The starting design is an 89-residue minibinder that lays its fourth strand alongside a strand of the target, an HMA domain-containing protein from flowering plants (Mesangiospermae). Nothing here is measured; every structure and every effect on binding is a prediction.

Target sequence: MANVVELKVGLHCDECIKKILKTIKKIEDIETYDVDKQLNKVTVTGNVTNEEVIKVLHKIGKQASNWDQQSSC

Starting binder: SLSIRVYVFKLSEVGSVEELKRKVLSLVRRLLPDAPVLVERARRMLDAVEPYEVEIEVVESPDERRVDIEMFLIDGSILMIRLIIPKPG

Modelled complex:
């Protein structure tokens, strides 16, 4: 089942972006991704969950949270 | 048993977005000769965007050929589509 995963991720420099994308590409069940640098938003589609993508980003030291999270912080 | 090839297409090297897209799609057709549905998915994605750079990574393994098309867009976005052809046993 294909899901749409939307995450807020810091996309401050080109090297950080490259590392994040390289890591996301290692997830085999990904079909597409879309990175918006202005919004600090990463969208991933495929047979993946928010938790799976967040976990792989945490392993490389990158904080990520759900895009539509209702938390004010 | 596992091989990786990377192709990079830059707008600065070809002069127009139309030419960039044409070169990218030409390579995609060569990489996916018996998969017209996958080629059409790539064509539709390319038609919908304005890239200044496209990177294509081809991973050959015993089980599949994987083609990742990563597009760096003029509006600052980055978009990728993954196309997989399984290999027969």
């Amino acid at each position: 089942m294909a899901n749409v995963v939307e995450l807020k991720v810091g996309l401050h420099c080109d090297e950080c972006i490259k590392k994040i994308l390289k890591t996301i590409k290692k997830i085999e069940d990904i079909e597409t991704y879309d990175v918006d640098k202005q919004l600090n938003k990463v969208t991933v589609t495929g047979n993946v969950t928010n938790e799976e993508v967040i976990k792989v980003l945490h392993k490389i030291g990158k904080q990520a949270s759900n895009w539509d999270q209702q938390s004010s912080c | 048993s596992l091989s990786i090839r990377v192709y990079v297409f830059k707008l600065s090297e070809v002069g127009s977005v139309e030419e960039l897209k044409r070169k990218v799609l030409s390579l995609v057709r060569r990489l996916l000769p018996d998969a017209p549905v996958l080629v059409e998915r790539a064509r539709r994605m390319l038609d919908a965007v304005e890239p200044y750079e496209v990177e294509i990574e081809v991973v050959e393994s015993p089980d599949e050929r994987r083609v990742d098309i990563e597009m760096f867009l003029i509006d600052g976005s980055i978009l990728m589509i993954r196309l997989i052809i399984p290999k027969p046993g």

Binder residues I78, M80 and R82 form backbone hydrogen bonds with target V35, Y33 and E31. I78 also rests against L21 on the target's helix, and R82 hydrogen-bonds to the backbone of target K25 and I27. Between them, binder L79 and I81 lie against target D34 and T32. From the neighboring strands, binder E70 hydrogen-bonds to target Y33, and binder E57 forms a salt bridge with target K25. Each variant is built on and compared with the baseline, meaning the best design up to that point.

The binder carrying E70L/R82L is predicted to bind far less well than the starting design. Leucine's side chain can reproduce neither E70's hydrogen bond to target Y33 nor R82's bonds to the target backbone, and no reliable bound arrangement emerges. With both changed together, this variant cannot apportion the loss.

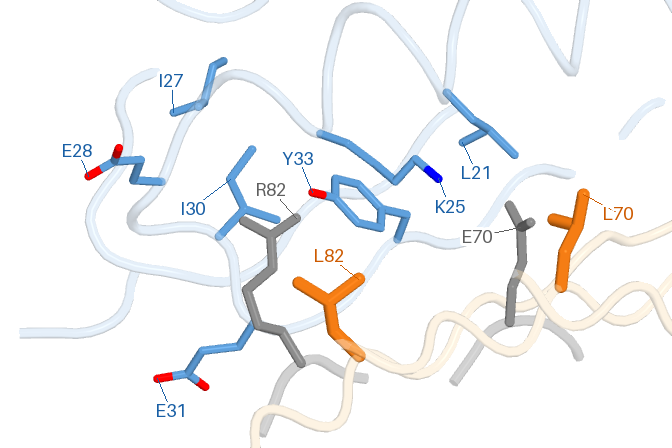
E70L/R82L near target K25, I27, E31 and Y33, with old side chains in gray, new ones in orange and target residues in blue. In every panel, a dashed line is a polar contact in that particular model; the text follows the consensus of the predictions, so the two can differ.

L79K likely makes a better binder than the baseline. The leucine on strand 4 only leans against target D34, whereas lysine keeps that contact and adds a salt bridge. A positive charge presumably suits this acidic neighbor better than plain hydrocarbon does. L79K is carried forward.

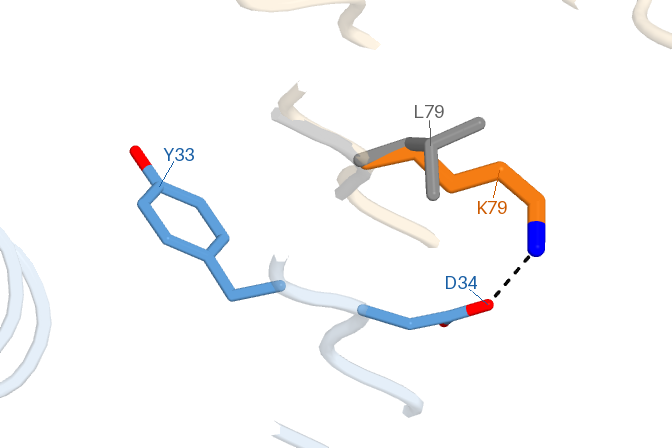
L79K beside target Y33 and D34.

E70L alone is flagged for a large predicted loss of affinity. Leucine on strand 3 still lies against target Y33 but gives up the hydrogen bond, which suggests that the polar contact matters. The salt bridge from binder E57 to target K25, absent in the L79K baseline, returns without making up the difference.

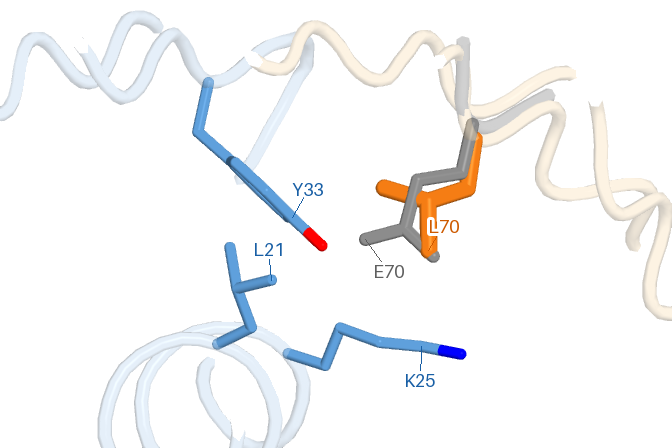
E70L with target L21, K25 and Y33.

The bottom line on I81G is poorer predicted binding. Isoleucine sits against target T32, while glycine only grazes E31 and T32, although binder E57 again pairs with target K25. Lost packing and a floppier backbone within the pairing strand are both plausible causes.

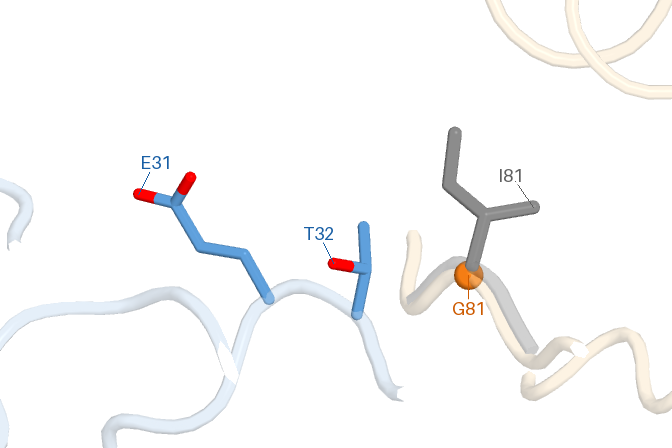
I81G across from target E31 and T32.

With E70V, the binder is expected to underperform the baseline. Valine cannot hydrogen-bond to target Y33 through its side chain and just brushes Y33 and K25. New contacts from binder E57 to target K25 and from binder M80 to target T32 do not compensate. It is unclear why valine costs less than leucine, though its preference for strands may help.

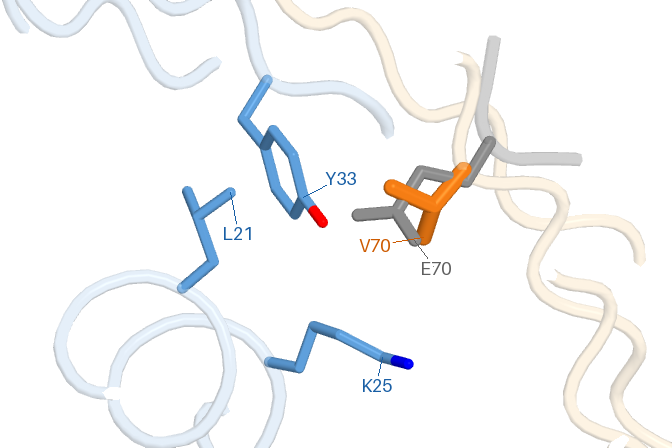
E70V with target L21, K25 and Y33.

D75V/I78R likely makes a far poorer binder than the baseline, and the complex cannot be modelled with confidence. Binder D75 is a loop residue with no lasting target contact, while I78 lies against target L21. A charge beside that leucine is an obvious suspect, but the pair does not isolate it.

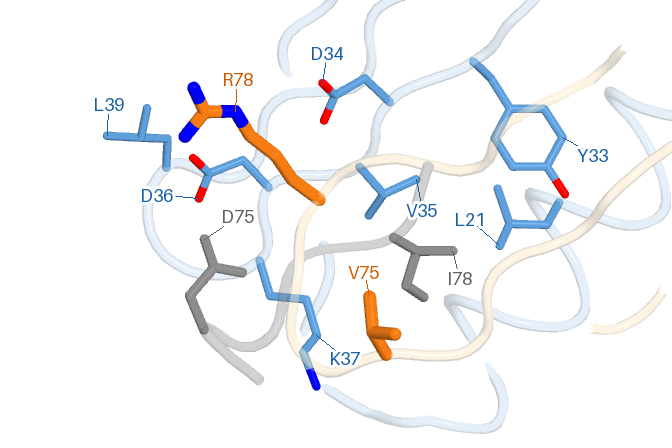
D75V/I78R laid onto the earlier design's pose, near target L21, Y33, V35 and K37.

K79G raises a flag for a steep drop in predicted affinity. Glycine removes the side chain that contacts and pairs with target D34, and the binder no longer finds a convincing position. Added flexibility in strand 4 probably compounds the loss of the salt bridge.

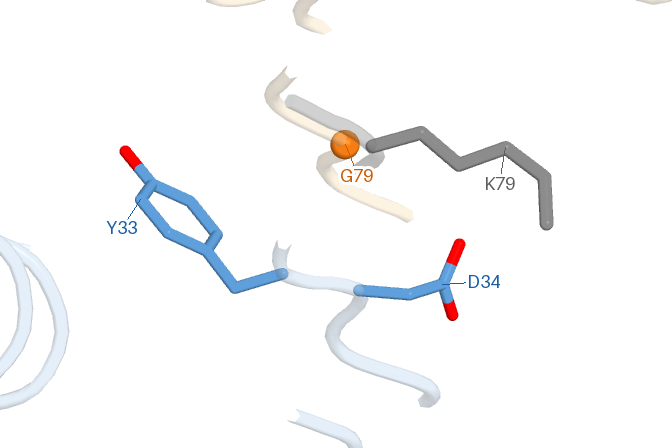
K79G beside target Y33 and D34.

For I78T, the verdict is much poorer predicted binding, with no dependable docking. Threonine keeps isoleucine's branched shape but is smaller and carries a hydroxyl. Since both residues favor strands, the likelier problem is weaker hydrophobic contact with target L21.

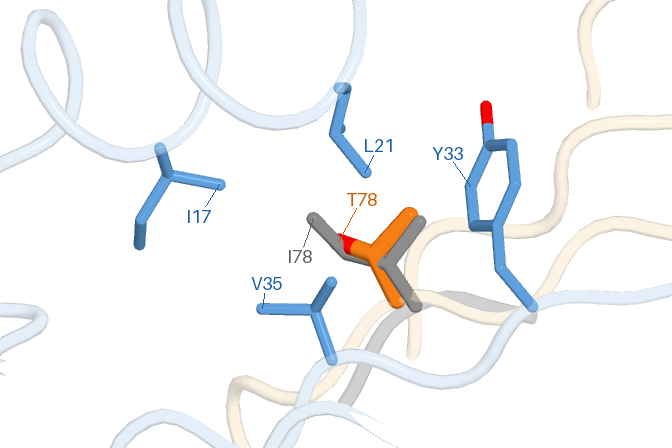
I78T among target I17, L21, Y33 and V35.

The binder carrying D75I falls far below the baseline in computed binding. The original aspartate has no persistent partner on the target and the variant has no trustworthy placement, so contacts do not explain this result. Aspartate often stabilizes turns, and it may shape the loop leading into strand 4.

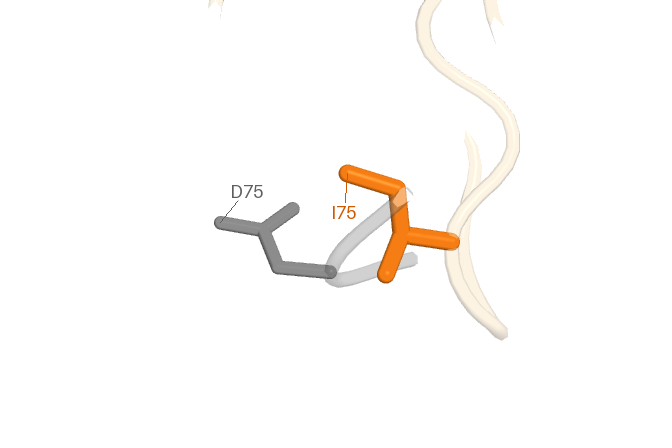
D75I laid onto the earlier design's pose, with no target residue close enough to be drawn.

E57A/I78L is likely a much weaker binder than the baseline, and its position on the target is uncertain. In the baseline, E57 on strand 2 only skims target K25, while I78 contacts target L21 and pairs with V35. Leucine stays hydrophobic, so shape may matter at 78, but the lost glutamate could also contribute.

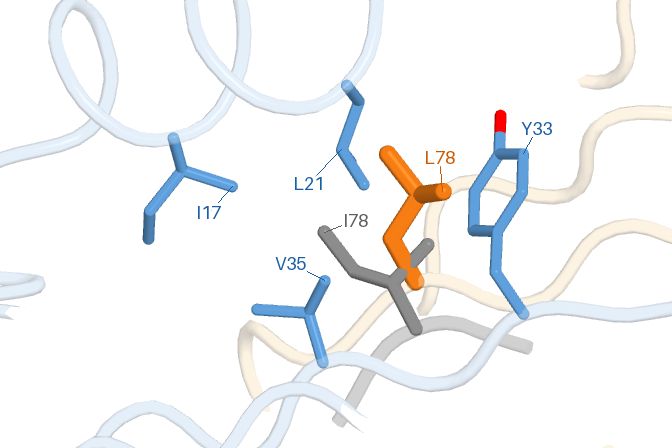
The I78L replacement among target I17, L21, Y33 and V35.

The flag on I78T/K87L is a large expected affinity loss. Again no clear complex forms once the isoleucine facing target L21 is gone. Binder K87 lies in a loop without a steady target contact, and replacing it offers no evident rescue of I78T, which already does badly alone.

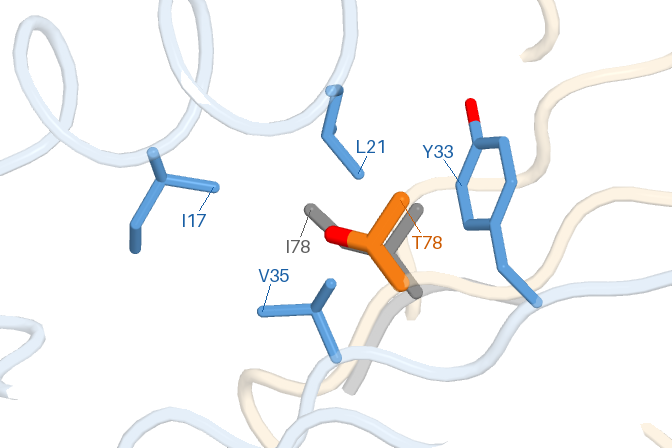
The I78T replacement with target I17, L21, Y33 and V35.

K79H comes down to poorer predicted binding. Histidine still lies against target D34, but the salt bridge is lost, as one would expect of a shorter side chain that is mostly uncharged at neutral pH. Together with leucine and glycine at this position, it suggests that packing helps and a positive charge adds more.

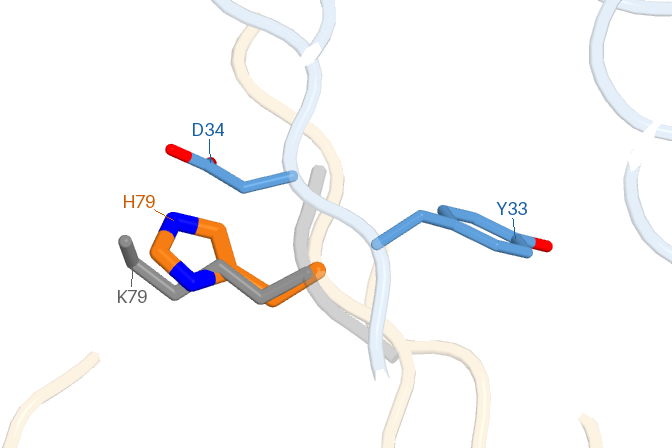
K79H beside target Y33 and D34.

With I78R alone, the binder is predicted to trail the baseline by a wide margin, and no credible bound structure results. A long, charged side chain replaces the isoleucine against target L21, probably a bad match for that nonpolar surface. This replacement is therefore damaging even without D75V.

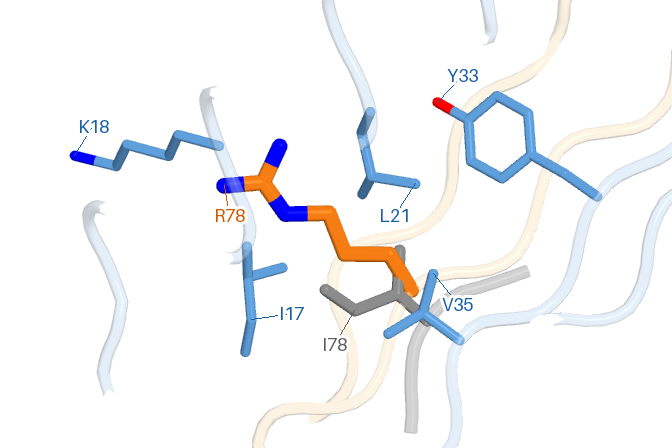
I78R among target I17, K18, L21, Y33 and V35.

E70S likely gives a poorer binder than the baseline. Serine is polar but apparently too short to take over glutamate's hydrogen bond, and it hardly reaches target Y33. Binder E57 regains its salt bridge with target K25, which is again insufficient. Leucine, valine and serine all lose the same bond to Y33.

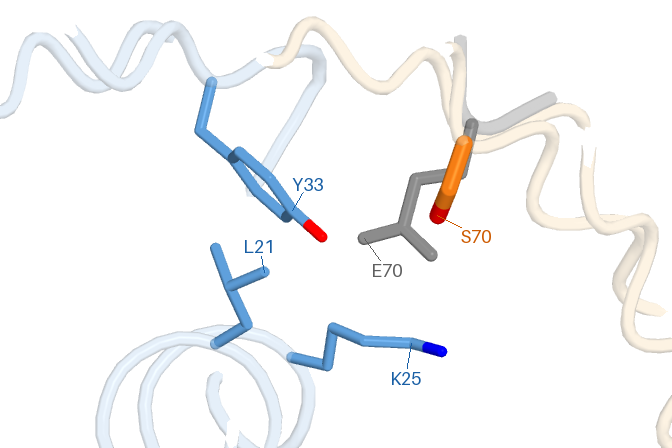
E70S with target L21, K25 and Y33.

D68N is flagged for a predicted loss of affinity. The aspartate on strand 3 lightly touches target K25, while asparagine holds no steady contact. Binder M80 gains packing against target T32, and binder R82 gains a hydrogen bond to the backbone of target I30. Losing a negative charge near K25 may outweigh both.

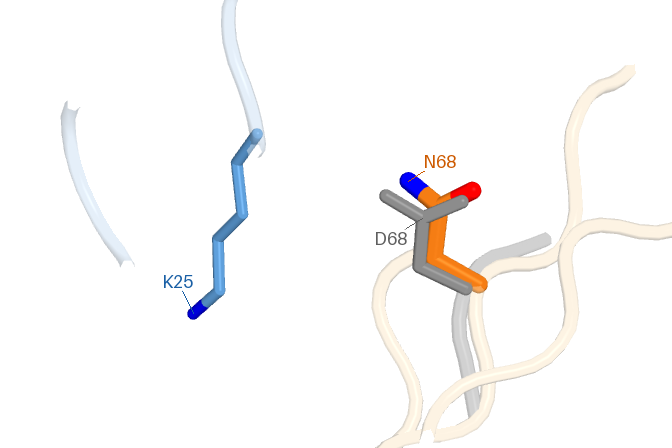
D68N near target K25.

The bottom line on D63K is improved predicted binding. The aspartate in this binder loop has no regular target partner, whereas lysine forms a salt bridge with E28 in a target loop. Reversing the charge plausibly adds an anchor outside the paired strands. The baseline now carries D63K/L79K.

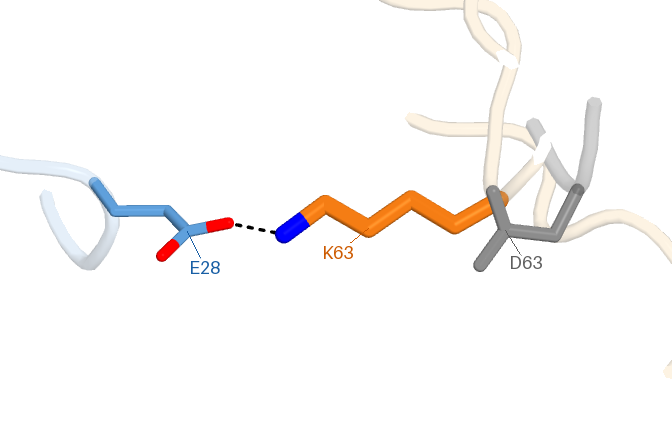
D63K near target E28.

The binder carrying K63R/G76K is expected to underperform this new baseline. Arginine keeps the charge at 63 but loses the salt bridge to target E28. At the start of strand 4, K76 presses against target K37, which glycine only grazed, and binder E70 regains packing against target Y33. The lost bridge or the meeting of positive charges could be responsible, and the variant does not separate them.

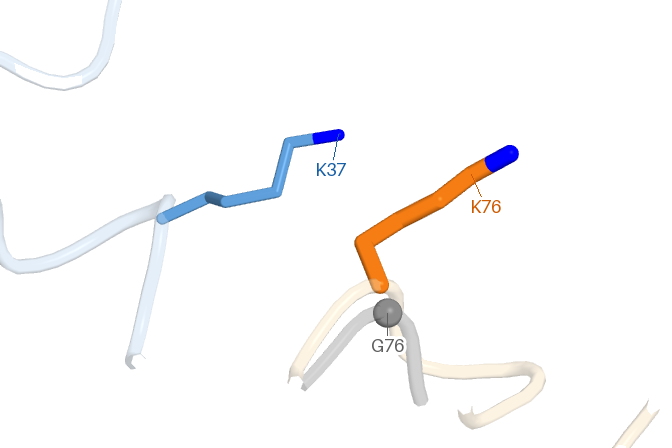
The G76K replacement beside target K37.

S77R/I81L likely makes a better binder than the baseline. Serine 77 scarcely touches target V35, while arginine forms a salt bridge with target D34 and lies against D36. Leucine 81 gives up isoleucine's packing on target T32 and only brushes E31 and T32. The new contacts point toward arginine, but neither replacement is tested alone, and both are kept.

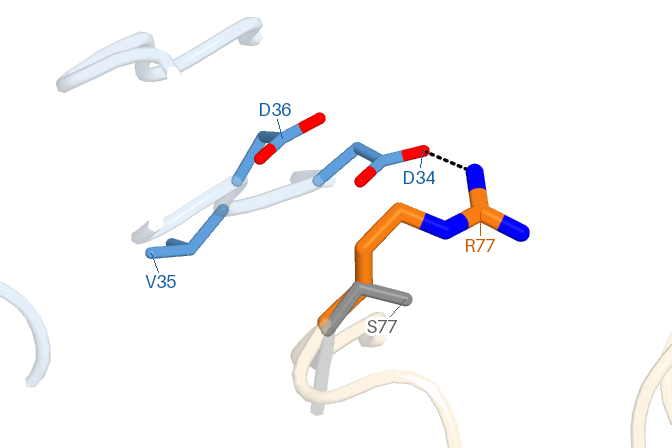
The S77R replacement with target D34, V35 and D36.

The best design overall is D63K/S77R/L79K/I81L. It has a confidently modelled interface and is predicted to bind far better than the start.

Final binder: SLSIRVYVFKLSEVGSVEELKRKVLSLVRRLLPDAPVLVERARRMLDAVEPYEVEIEVVESPKERRVDIEMFLIDGRIKMLRLIIPKPG

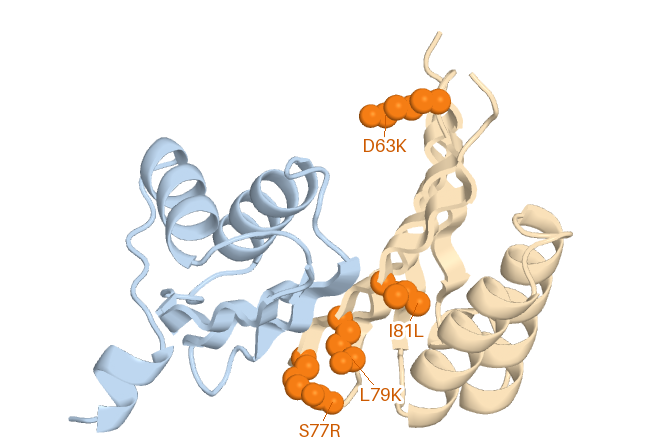
The whole final complex, with the target in pale blue, the binder in pale orange and side chains that differ from the start as orange spheres.

For this target, the predictions favor a binder strand that pairs with target E31, Y33 and V35 through binder positions 82, 80 and 78. Keep isoleucine at 78 against target L21, since every variant that changes it fares far worse. In the final model, M80 lies against target I30 and Y33, and R82 hydrogen-bonds to the backbone of target K25, I27 and E28, although neither binder residue is varied alone. Position 70 does best with glutamate, which has the reach and polarity to hydrogen-bond to target Y33.

Around that core, the predictions favor complementary charges: lysine at 79 for target D34, lysine at 63 for target E28, and acidic residues at 57 and 68 near target K25. Arginine at 77, facing target D34 and D36, fits the same pattern, with the caveat that its support comes jointly with L81. They argue against glycine at 79 or 81, polar or charged side chains at 78, and a hydrophobic replacement for loop residue D75, even though that aspartate makes no steady contact with the target.